Side-chain swaps in a minibinder against a Tsi6 domain-containing protein

The target is a Tsi6 domain-containing protein from Bacteroidota, possibly just one domain of it, with this sequence: MYTDLEDNLTKKYYHEIVGKALLQAKEEYERSPDTPMNISFYNQLLDIKKTVIDHNEVYTKDEAYKKYPMAVMITRNFVAEEANIDYANMLKDIVWGISLYPTMIEE

The site of interest is a mostly helical surface with a loop at one edge, mixing nonpolar, polar and charged side chains. The binder is a helical miniprotein of 85 residues, with this starting sequence: MSEVKRRLLALVAKAIEENGDGYMALFDYIAEAVQRHMALKRELRENRGSLSPAQIEALEEAIDEAWEETQVGYEVQQELVAADQ

In silico complex, binder last:
């Protein structure tokens, strides 16, 4: 069961959910490479890891949502099956957390 | 430049003129293209046995066009982000 980022707002947990999302995004892409959202989400997550986590780049909330549209796309296009509800919430939290990441405590 | 991209850039330019921002119109365009692509693939998958070869070909062409629309949509989104930097 997914724990909302708001309930564990730490860099450690942010890294964990990005890692889990990357694994699932890669699996979704490998299963259905001709689904437009799958490749876009995987690339966005790779870029978030590189820029936000690895390079400590700082984004405002507005900048994050414009650069990483997957949260908006999930809201508009995602058909949540039970197995994917946690994944969808995780993706939305990852984008929501971008602007907060520099101020998150470590653990 | 593809015709799909030219039309999308015109749509975005109009949104910028009217609303001061092109991102919401662009995201609506991408969302609609994704939904159309999914719906067409479902239609082909569920009805292939009852469709003529000509109908199958038309659906496959529409699927390809919707796919292109999604990819061009994300390409333009990346260009807008780069231009804002």
């Amino acid at each position: 069961m997914y724990t909302d980022l708001e309930d564990n707002l730490t860099k450690k947990y942010y890294h964990e959910i990005v890692g889990k999302a990357l694994l699932q995004a890669k699996e979704e892409y490998e299963r259905s490479p001709d689904t437009p959202m799958n490749i876009s989400f995987y690339n966005q997550l790779l870029d978030i890891k590189k820029t936000v986590i690895d390079h400590n780049e700082v984004y405002t909330k507005d900048e994050a949502y414009k650069k990483y549209p997957m949260a908006v796309m999930i809201t508009r296009n995602f058909v949540a099956e039970e197995a994917n509800i946690d994944y969808a919430n995780m993706l939305k939290d990852i984008v929501w957390g971008i602007s907060l990441y520099p101020t998150m405590i470590e653990e | 430049m593809s015709e799909v991209k030219r039309r999308l850039l015109a749509l975005v330019a109009k949104a910028i003129e009217e609303n001061g921002d092109g991102y919401m119109a662009l995201f609506d365009y991408i969302a609609e293209a994704v939904q159309r692509h999914m719906a067409l693939k479902r239609e082909l998958r569920e009805n292939r046995g009852s469709l003529s070869p000509a109908q199958i070909e038309a659906l496959e062409e529409a699927i390809d066009e919707a796919w292109e629309e999604t990819q061009v949509g994300y390409e333009v989104q990346q260009e807008l982000v780069a231009a804002d930097q």

A computational model judges every change in binding from predicted interfaces, so neither structures nor outcomes are measured. Each round makes one swap in the best design so far and is compared with it.

The first round makes Tyr74Phe in the binder's third helix, and the modelled interaction gets much stronger. The starting design cannot be placed reliably on the target, whereas the variant docks with Phe74 against target Ser40. Removing the hydroxyl may make the ring easier to bury, although there is no dependable earlier structure to check this against. Phe74 is carried forward.

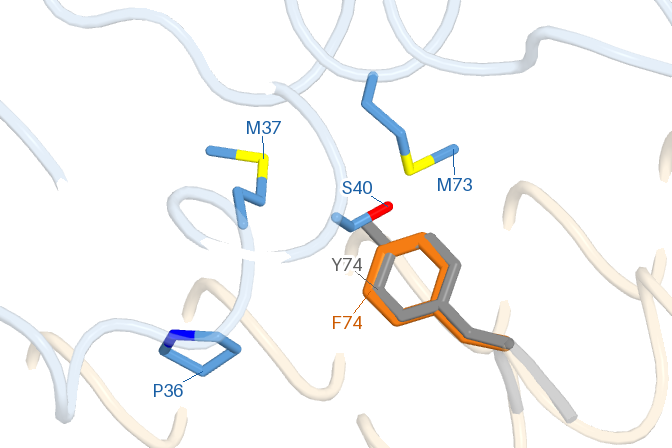
Tyr74Phe, with the old side chain in gray, the new one in orange, and target Pro36, Met37, Ser40 and Met73 in blue. Throughout, dashed lines are the polar contacts of just the one model drawn; only those that persist from model to model count as bonds in the text.

With Asp28Glu, in the second helix, the modelled interaction weakens. Binder Asp28 forms a salt bridge with target Arg76, and glutamate keeps that bridge while also lying against the arginine. These contacts do not explain the decline, though a longer, more flexible side chain may cost more to hold in place.

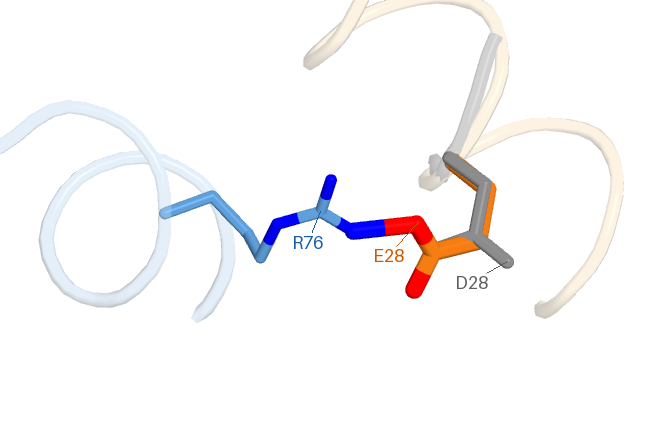
Asp28Glu shown with target Arg76.

Asp28Gln, at the same position, makes the modelled interaction much weaker. The salt bridge to target Arg76 becomes a hydrogen bond from a neutral amide. Since glutamine is about as long as glutamate, the two swaps together suggest that both the negative charge and the short reach matter. Asp28 stays.

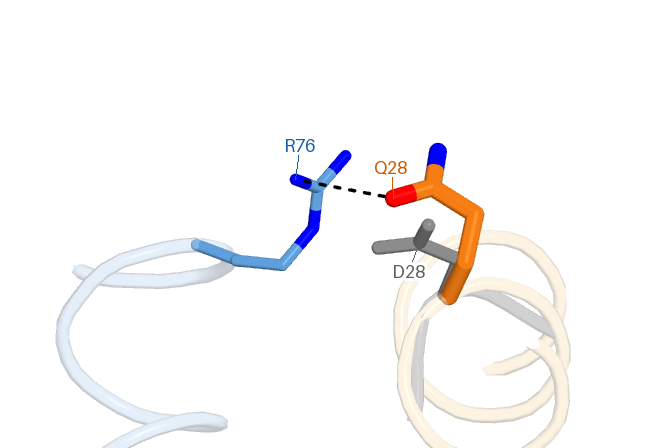
Asp28Gln shown with target Arg76.

The next round tries Gln77Phe in the third helix, and the modelled interaction weakens sharply. Binder Gln77 hydrogen bonds to the backbone of target Lys66 and Lys67 and rests on target Pro69. A phenyl ring cannot make those bonds and may be too bulky for the space. The variant has no reliable docked arrangement and is dropped.

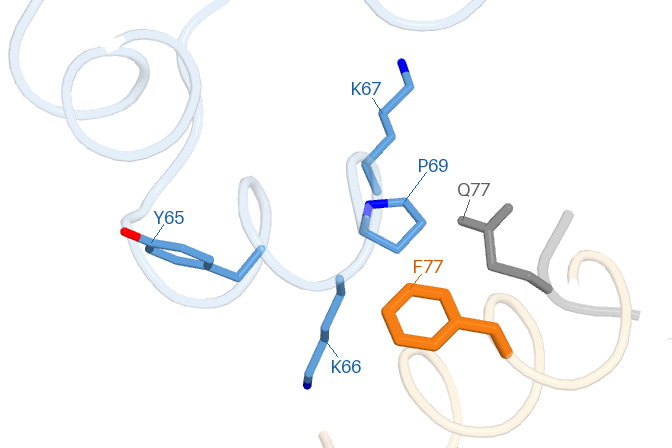
Gln77Phe alongside target Tyr65, Lys66, Lys67 and Pro69.

Asp21Leu, in a binder loop, gives a weaker modelled interaction. The aspartate makes a salt bridge with target Lys66, while leucine finds no consistent partner. Elsewhere, the backbone of binder Ala31 loses its hydrogen bond to target Asn77. The missing charge pair is the simplest likely cause, and Asp21 is retained.

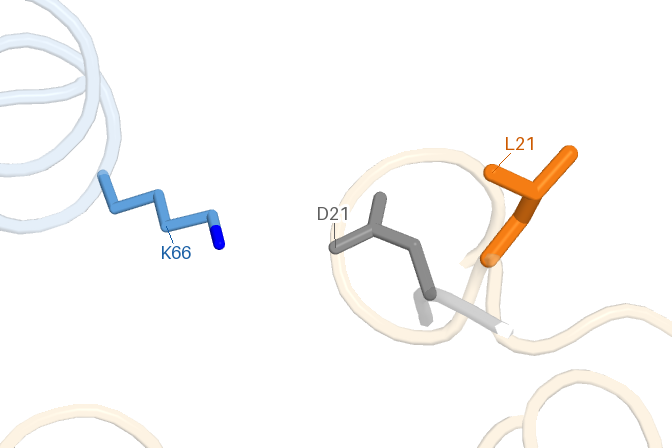
Asp21Leu shown with target Lys66.

When the third helix takes Trp67Arg, the modelled interaction gets stronger. Tryptophan lies against target Asp34, Thr35 and Pro36; arginine keeps the Pro36 contact and hydrogen bonds to the backbone of Asp34. A flexible, positive side chain plausibly suits this acidic loop better than a large ring.

The surrounding contacts shift too, so the gain may be shared. Binder Gln71 and Phe74 settle onto target Pro36 as binder His37 leaves it. Binder Lys41 exchanges its salt bridge with target Asp34 for a hydrogen bond to target Thr35, and binder Gln35 loses its bond to the backbone of target Arg76. Arg67 joins Phe74 in the best design so far.

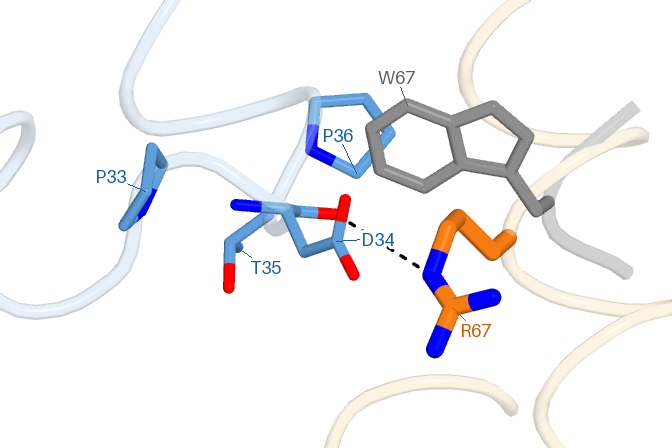
Trp67Arg with target Pro33, Asp34, Thr35 and Pro36.

Phe27Glu, in the second helix, leaves the modelled interaction far weaker. Binder Phe27 sits against target Lys66, Pro69 and Met73, whereas the glutamate variant cannot be positioned with confidence. A carboxylate is costly to strip of water and is probably a poor replacement for a ring on this largely nonpolar patch. Phe27 stays.

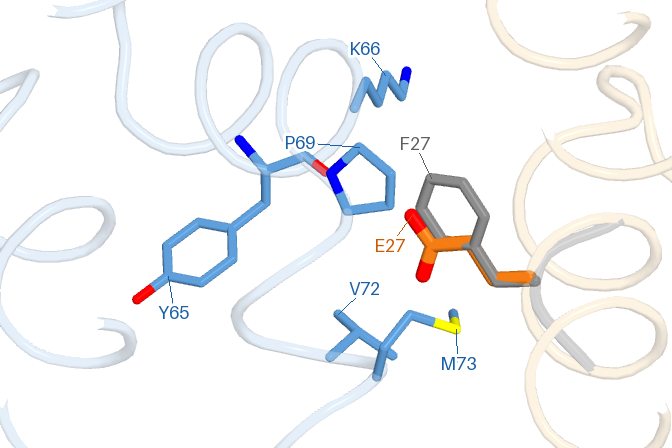
Phe27Glu, with the variant laid onto the earlier design's pose, beside target Tyr65, Lys66, Pro69, Val72 and Met73.

After Tyr23Phe, near the start of the second helix, the modelled interaction is about the same. Either ring leans on target Lys66, which suggests that the hydroxyl adds little here. With no clear gain, the design keeps Tyr23.

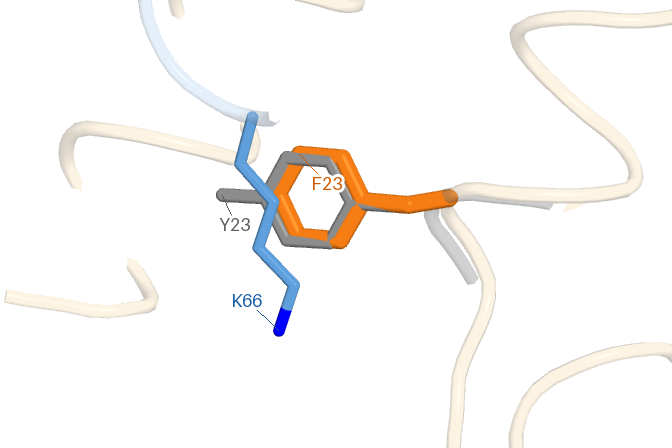
Tyr23Phe shown with target Lys66.

Ala31Gln, further along that helix, leaves the modelled interaction essentially unchanged. Alanine bonds through its backbone to target Asn77, while glutamine hydrogen bonds to the backbone of target Val72 and touches target Met73. Binder Met38 replaces binder Val34 against target Met37, and binder Phe74 leaves target Pro69. The gains and losses may cancel, and the swap is not kept.

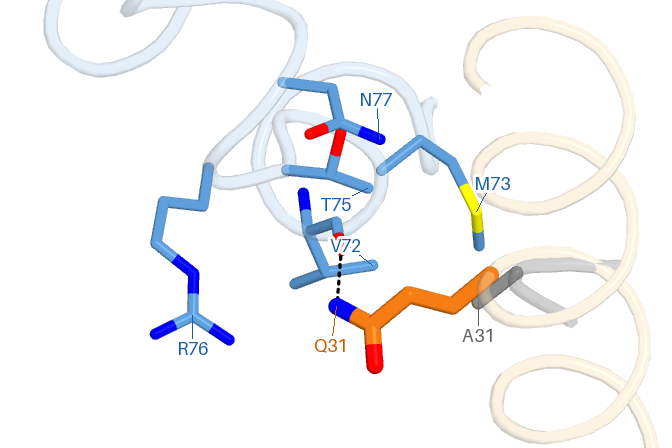
Ala31Gln with target Val72, Met73, Thr75, Arg76 and Asn77.

Back in the third helix, Gln77Glu makes the modelled interaction much weaker. Glutamate has nearly the shape of glutamine but lacks the amide group that can donate hydrogen bonds to the backbone of target Lys66 and Lys67. No trustworthy docked structure emerges, so it is only an inference that a charged acceptor facing backbone oxygens is to blame. Gln77 remains.

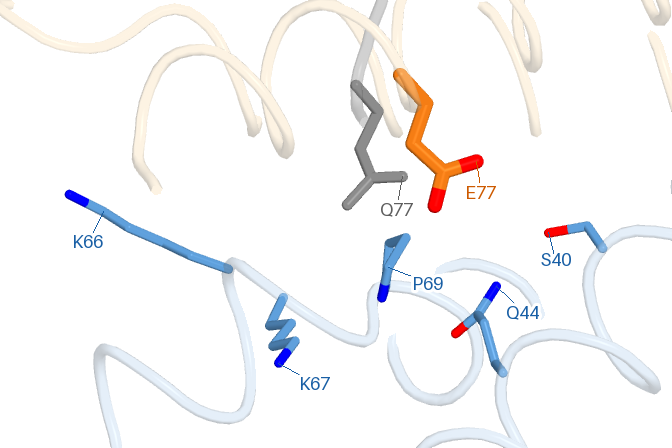
Gln77Glu with target Ser40, Gln44, Lys66, Lys67 and Pro69.

Ile30Val shortens a side chain in the second helix, and the modelled interaction hardly changes. Valine still reaches target Met73, as isoleucine does, although binder Val34 loses touch with target Met37. The extra carbon seems dispensable, but removing it brings no benefit, so Ile30 stays.

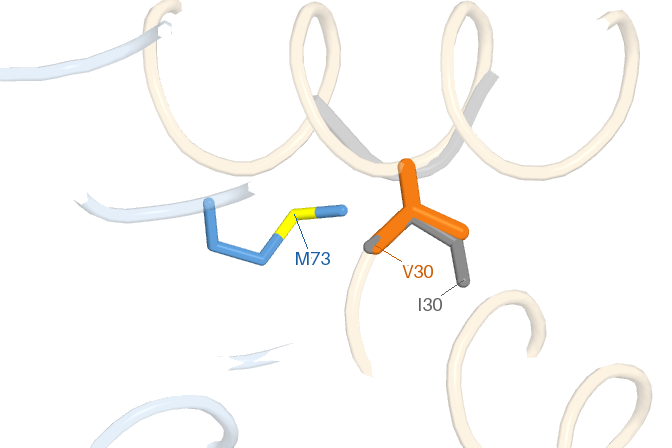
Ile30Val shown with target Met73.

With Phe27Trp, the modelled interaction gets weaker. The larger ring still meets target Lys66 and Met73 but exchanges target Pro69 for Val72. Binder Phe74 also loses target Pro69, and the salt bridge between binder Asp21 and target Lys66 breaks. Tryptophan appears to suit the patch better than glutamate does, yet its bulk may displace its neighbours. It is set aside.

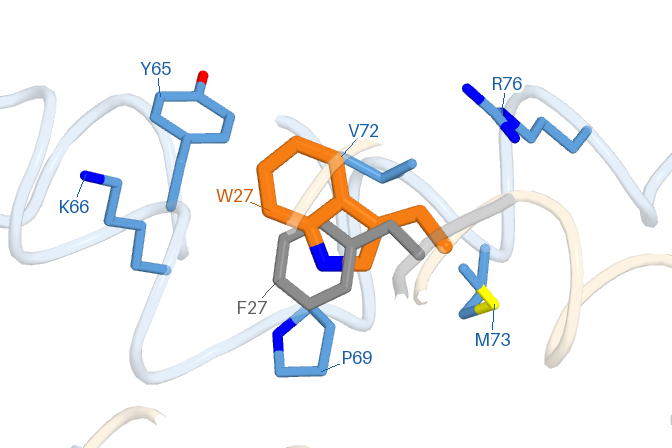
Phe27Trp with target Tyr65, Lys66, Pro69, Val72, Met73 and Arg76.

Val34His, in the second helix, strengthens the modelled interaction. Valine touches target Met37 and Asn77, while histidine keeps only Met37. Binder Arg67 now rests against target Asp34 instead of bonding to its backbone, and hydrogen bonds are lost from the binder Ala31 backbone to target Asn77 and from binder Lys41 to target Thr35. These changes offer no clear reason for the gain. His34 is carried forward with Arg67 and Phe74.

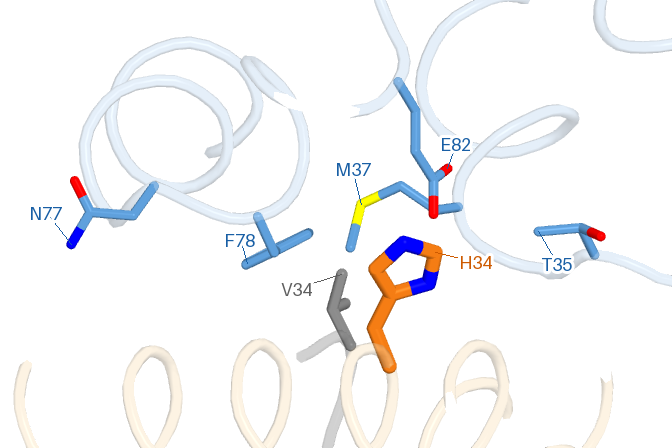
Val34His with target Thr35, Met37, Asn77, Phe78 and Glu82.

One position along, Gln35Tyr makes no appreciable difference to the modelled interaction. The glutamine by now only grazes target Arg76, and tyrosine merely brushes target Asn77. At the rim of the interface, a ring probably has little surface to cover, and the swap is not adopted.

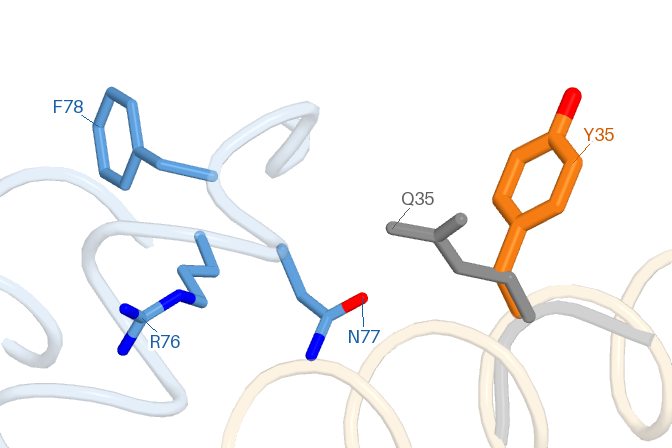
Gln35Tyr with target Arg76, Asn77 and Phe78.

The next round makes Gln77Leu, and the modelled interaction becomes far weaker. Leucine preserves the contact with target Pro69 but cannot hydrogen bond to the backbone of target Lys66 and Lys67. Because the packing survives, this result points to those bonds as the main contribution of binder Gln77, consistent with the phenylalanine and glutamate variants. Glutamine is kept.

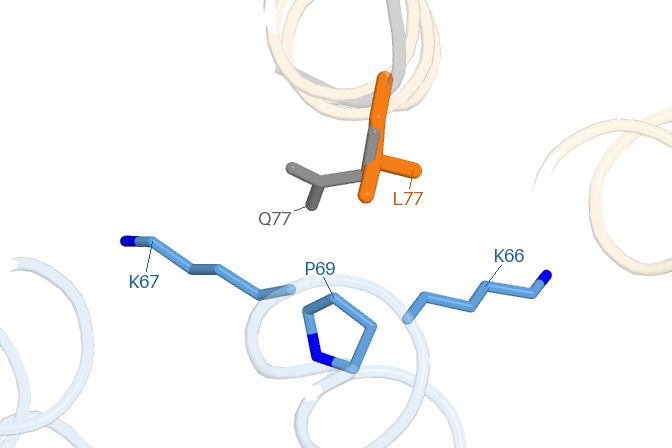
Gln77Leu with target Lys66, Lys67 and Pro69.

Under Thr70Val, in the third helix, the modelled interaction holds steady. The two side chains have a similar branched shape, and both sit on target Pro36, so shape may count for more here than the hydroxyl. Binder Lys41 regains its hydrogen bond to target Thr35 without evident benefit. Thr70 stays.

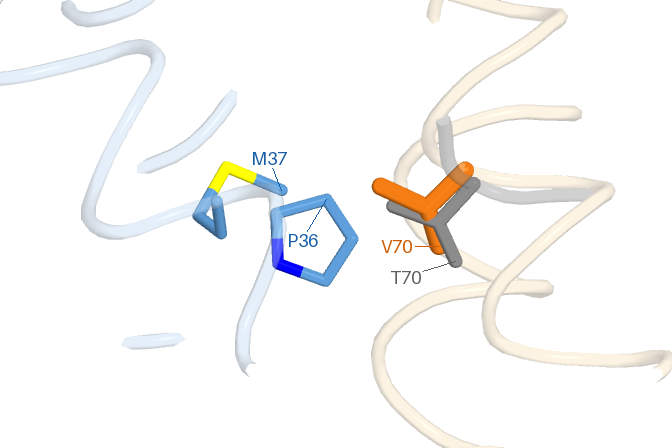
Thr70Val with target Pro36 and Met37.

Ile30Trp, in the second helix, greatly weakens the modelled interaction. Tryptophan keeps isoleucine's contact with target Met73 and adds target Pro69, while binder Ala31 reaches Met73 and binder Lys41 bonds to target Thr35. However, binder Phe27, Arg67 and Phe74 lose their contacts with target Met73, Asp34 and Met37, respectively. The large ring probably wedges better-fitting side chains away from the surface, and Ile30 is retained.

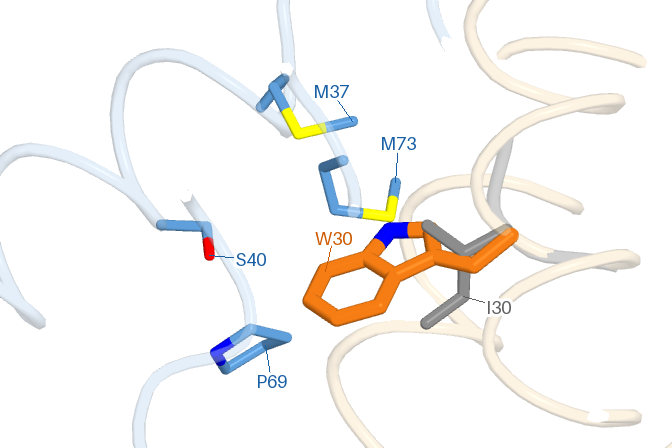
Ile30Trp with target Met37, Ser40, Pro69 and Met73.

With Gln35Met, the modelled interaction stays much as it was. A glancing contact with target Arg76 gives way to an equally faint one with target Asn77. As with tyrosine, the side chain seems too peripheral to matter, and the binder keeps Gln35.

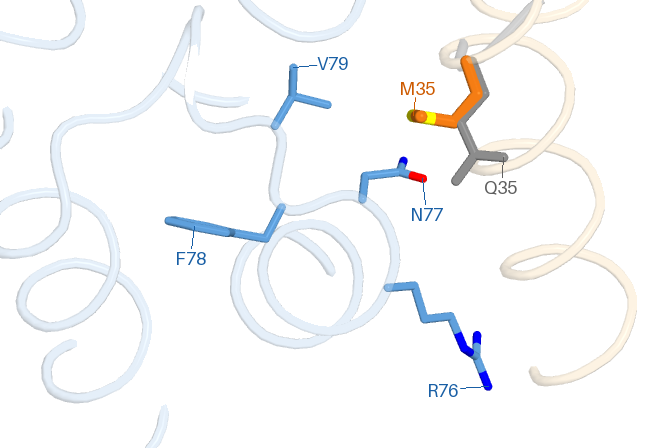
Gln35Met with target Arg76, Asn77, Phe78 and Val79.

The best design overall combines Val34His, Trp67Arg and Tyr74Phe. Its modelled interaction is much stronger than that of the start, and its interface is predicted with confidence. Its sequence is: MSEVKRRLLALVAKAIEENGDGYMALFDYIAEAHQRHMALKRELRENRGSLSPAQIEALEEAIDEAREETQVGFEVQQELVAADQ

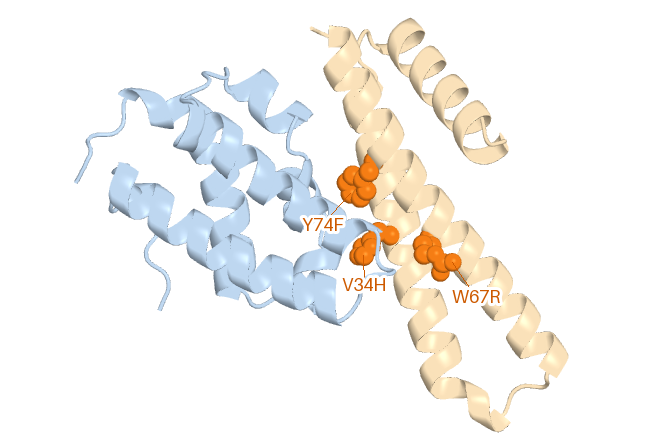
The whole final complex, with the target in pale blue, the binder in pale orange, and the side chains changed by Val34His, Trp67Arg and Tyr74Phe as orange spheres.

The predictions favor a binder whose second and third helices cover the target's prolines and methionines with side chains of fitting size. Binder Phe27 lies on target Pro69, Val72 and Met73, and binder Phe74, preferred over tyrosine, on target Met37, Ser40 and Pro69. A compact isoleucine or valine at binder position 30 suits target Met73. Histidine is favored over valine at binder position 34, beside target Met37, for reasons that remain unclear.

Around this core, the predictions call for specific polar partners: glutamine at binder position 77 for the backbone of target Lys66 and Lys67, aspartate at binder position 28 for target Arg76, and arginine at binder position 67 beside target Asp34 and Pro36. Binder Asp21 is also preferred over leucine, although its salt bridge is not among the final design's contacts. Binder positions 23, 31, 35 and 70 tolerate the alternatives tried. The changes to avoid, by these predictions, are tryptophan at binder position 27 or 30, a negative charge at 27, a longer or neutral side chain at 28, and loss of the hydrogen-bonding amide at 77.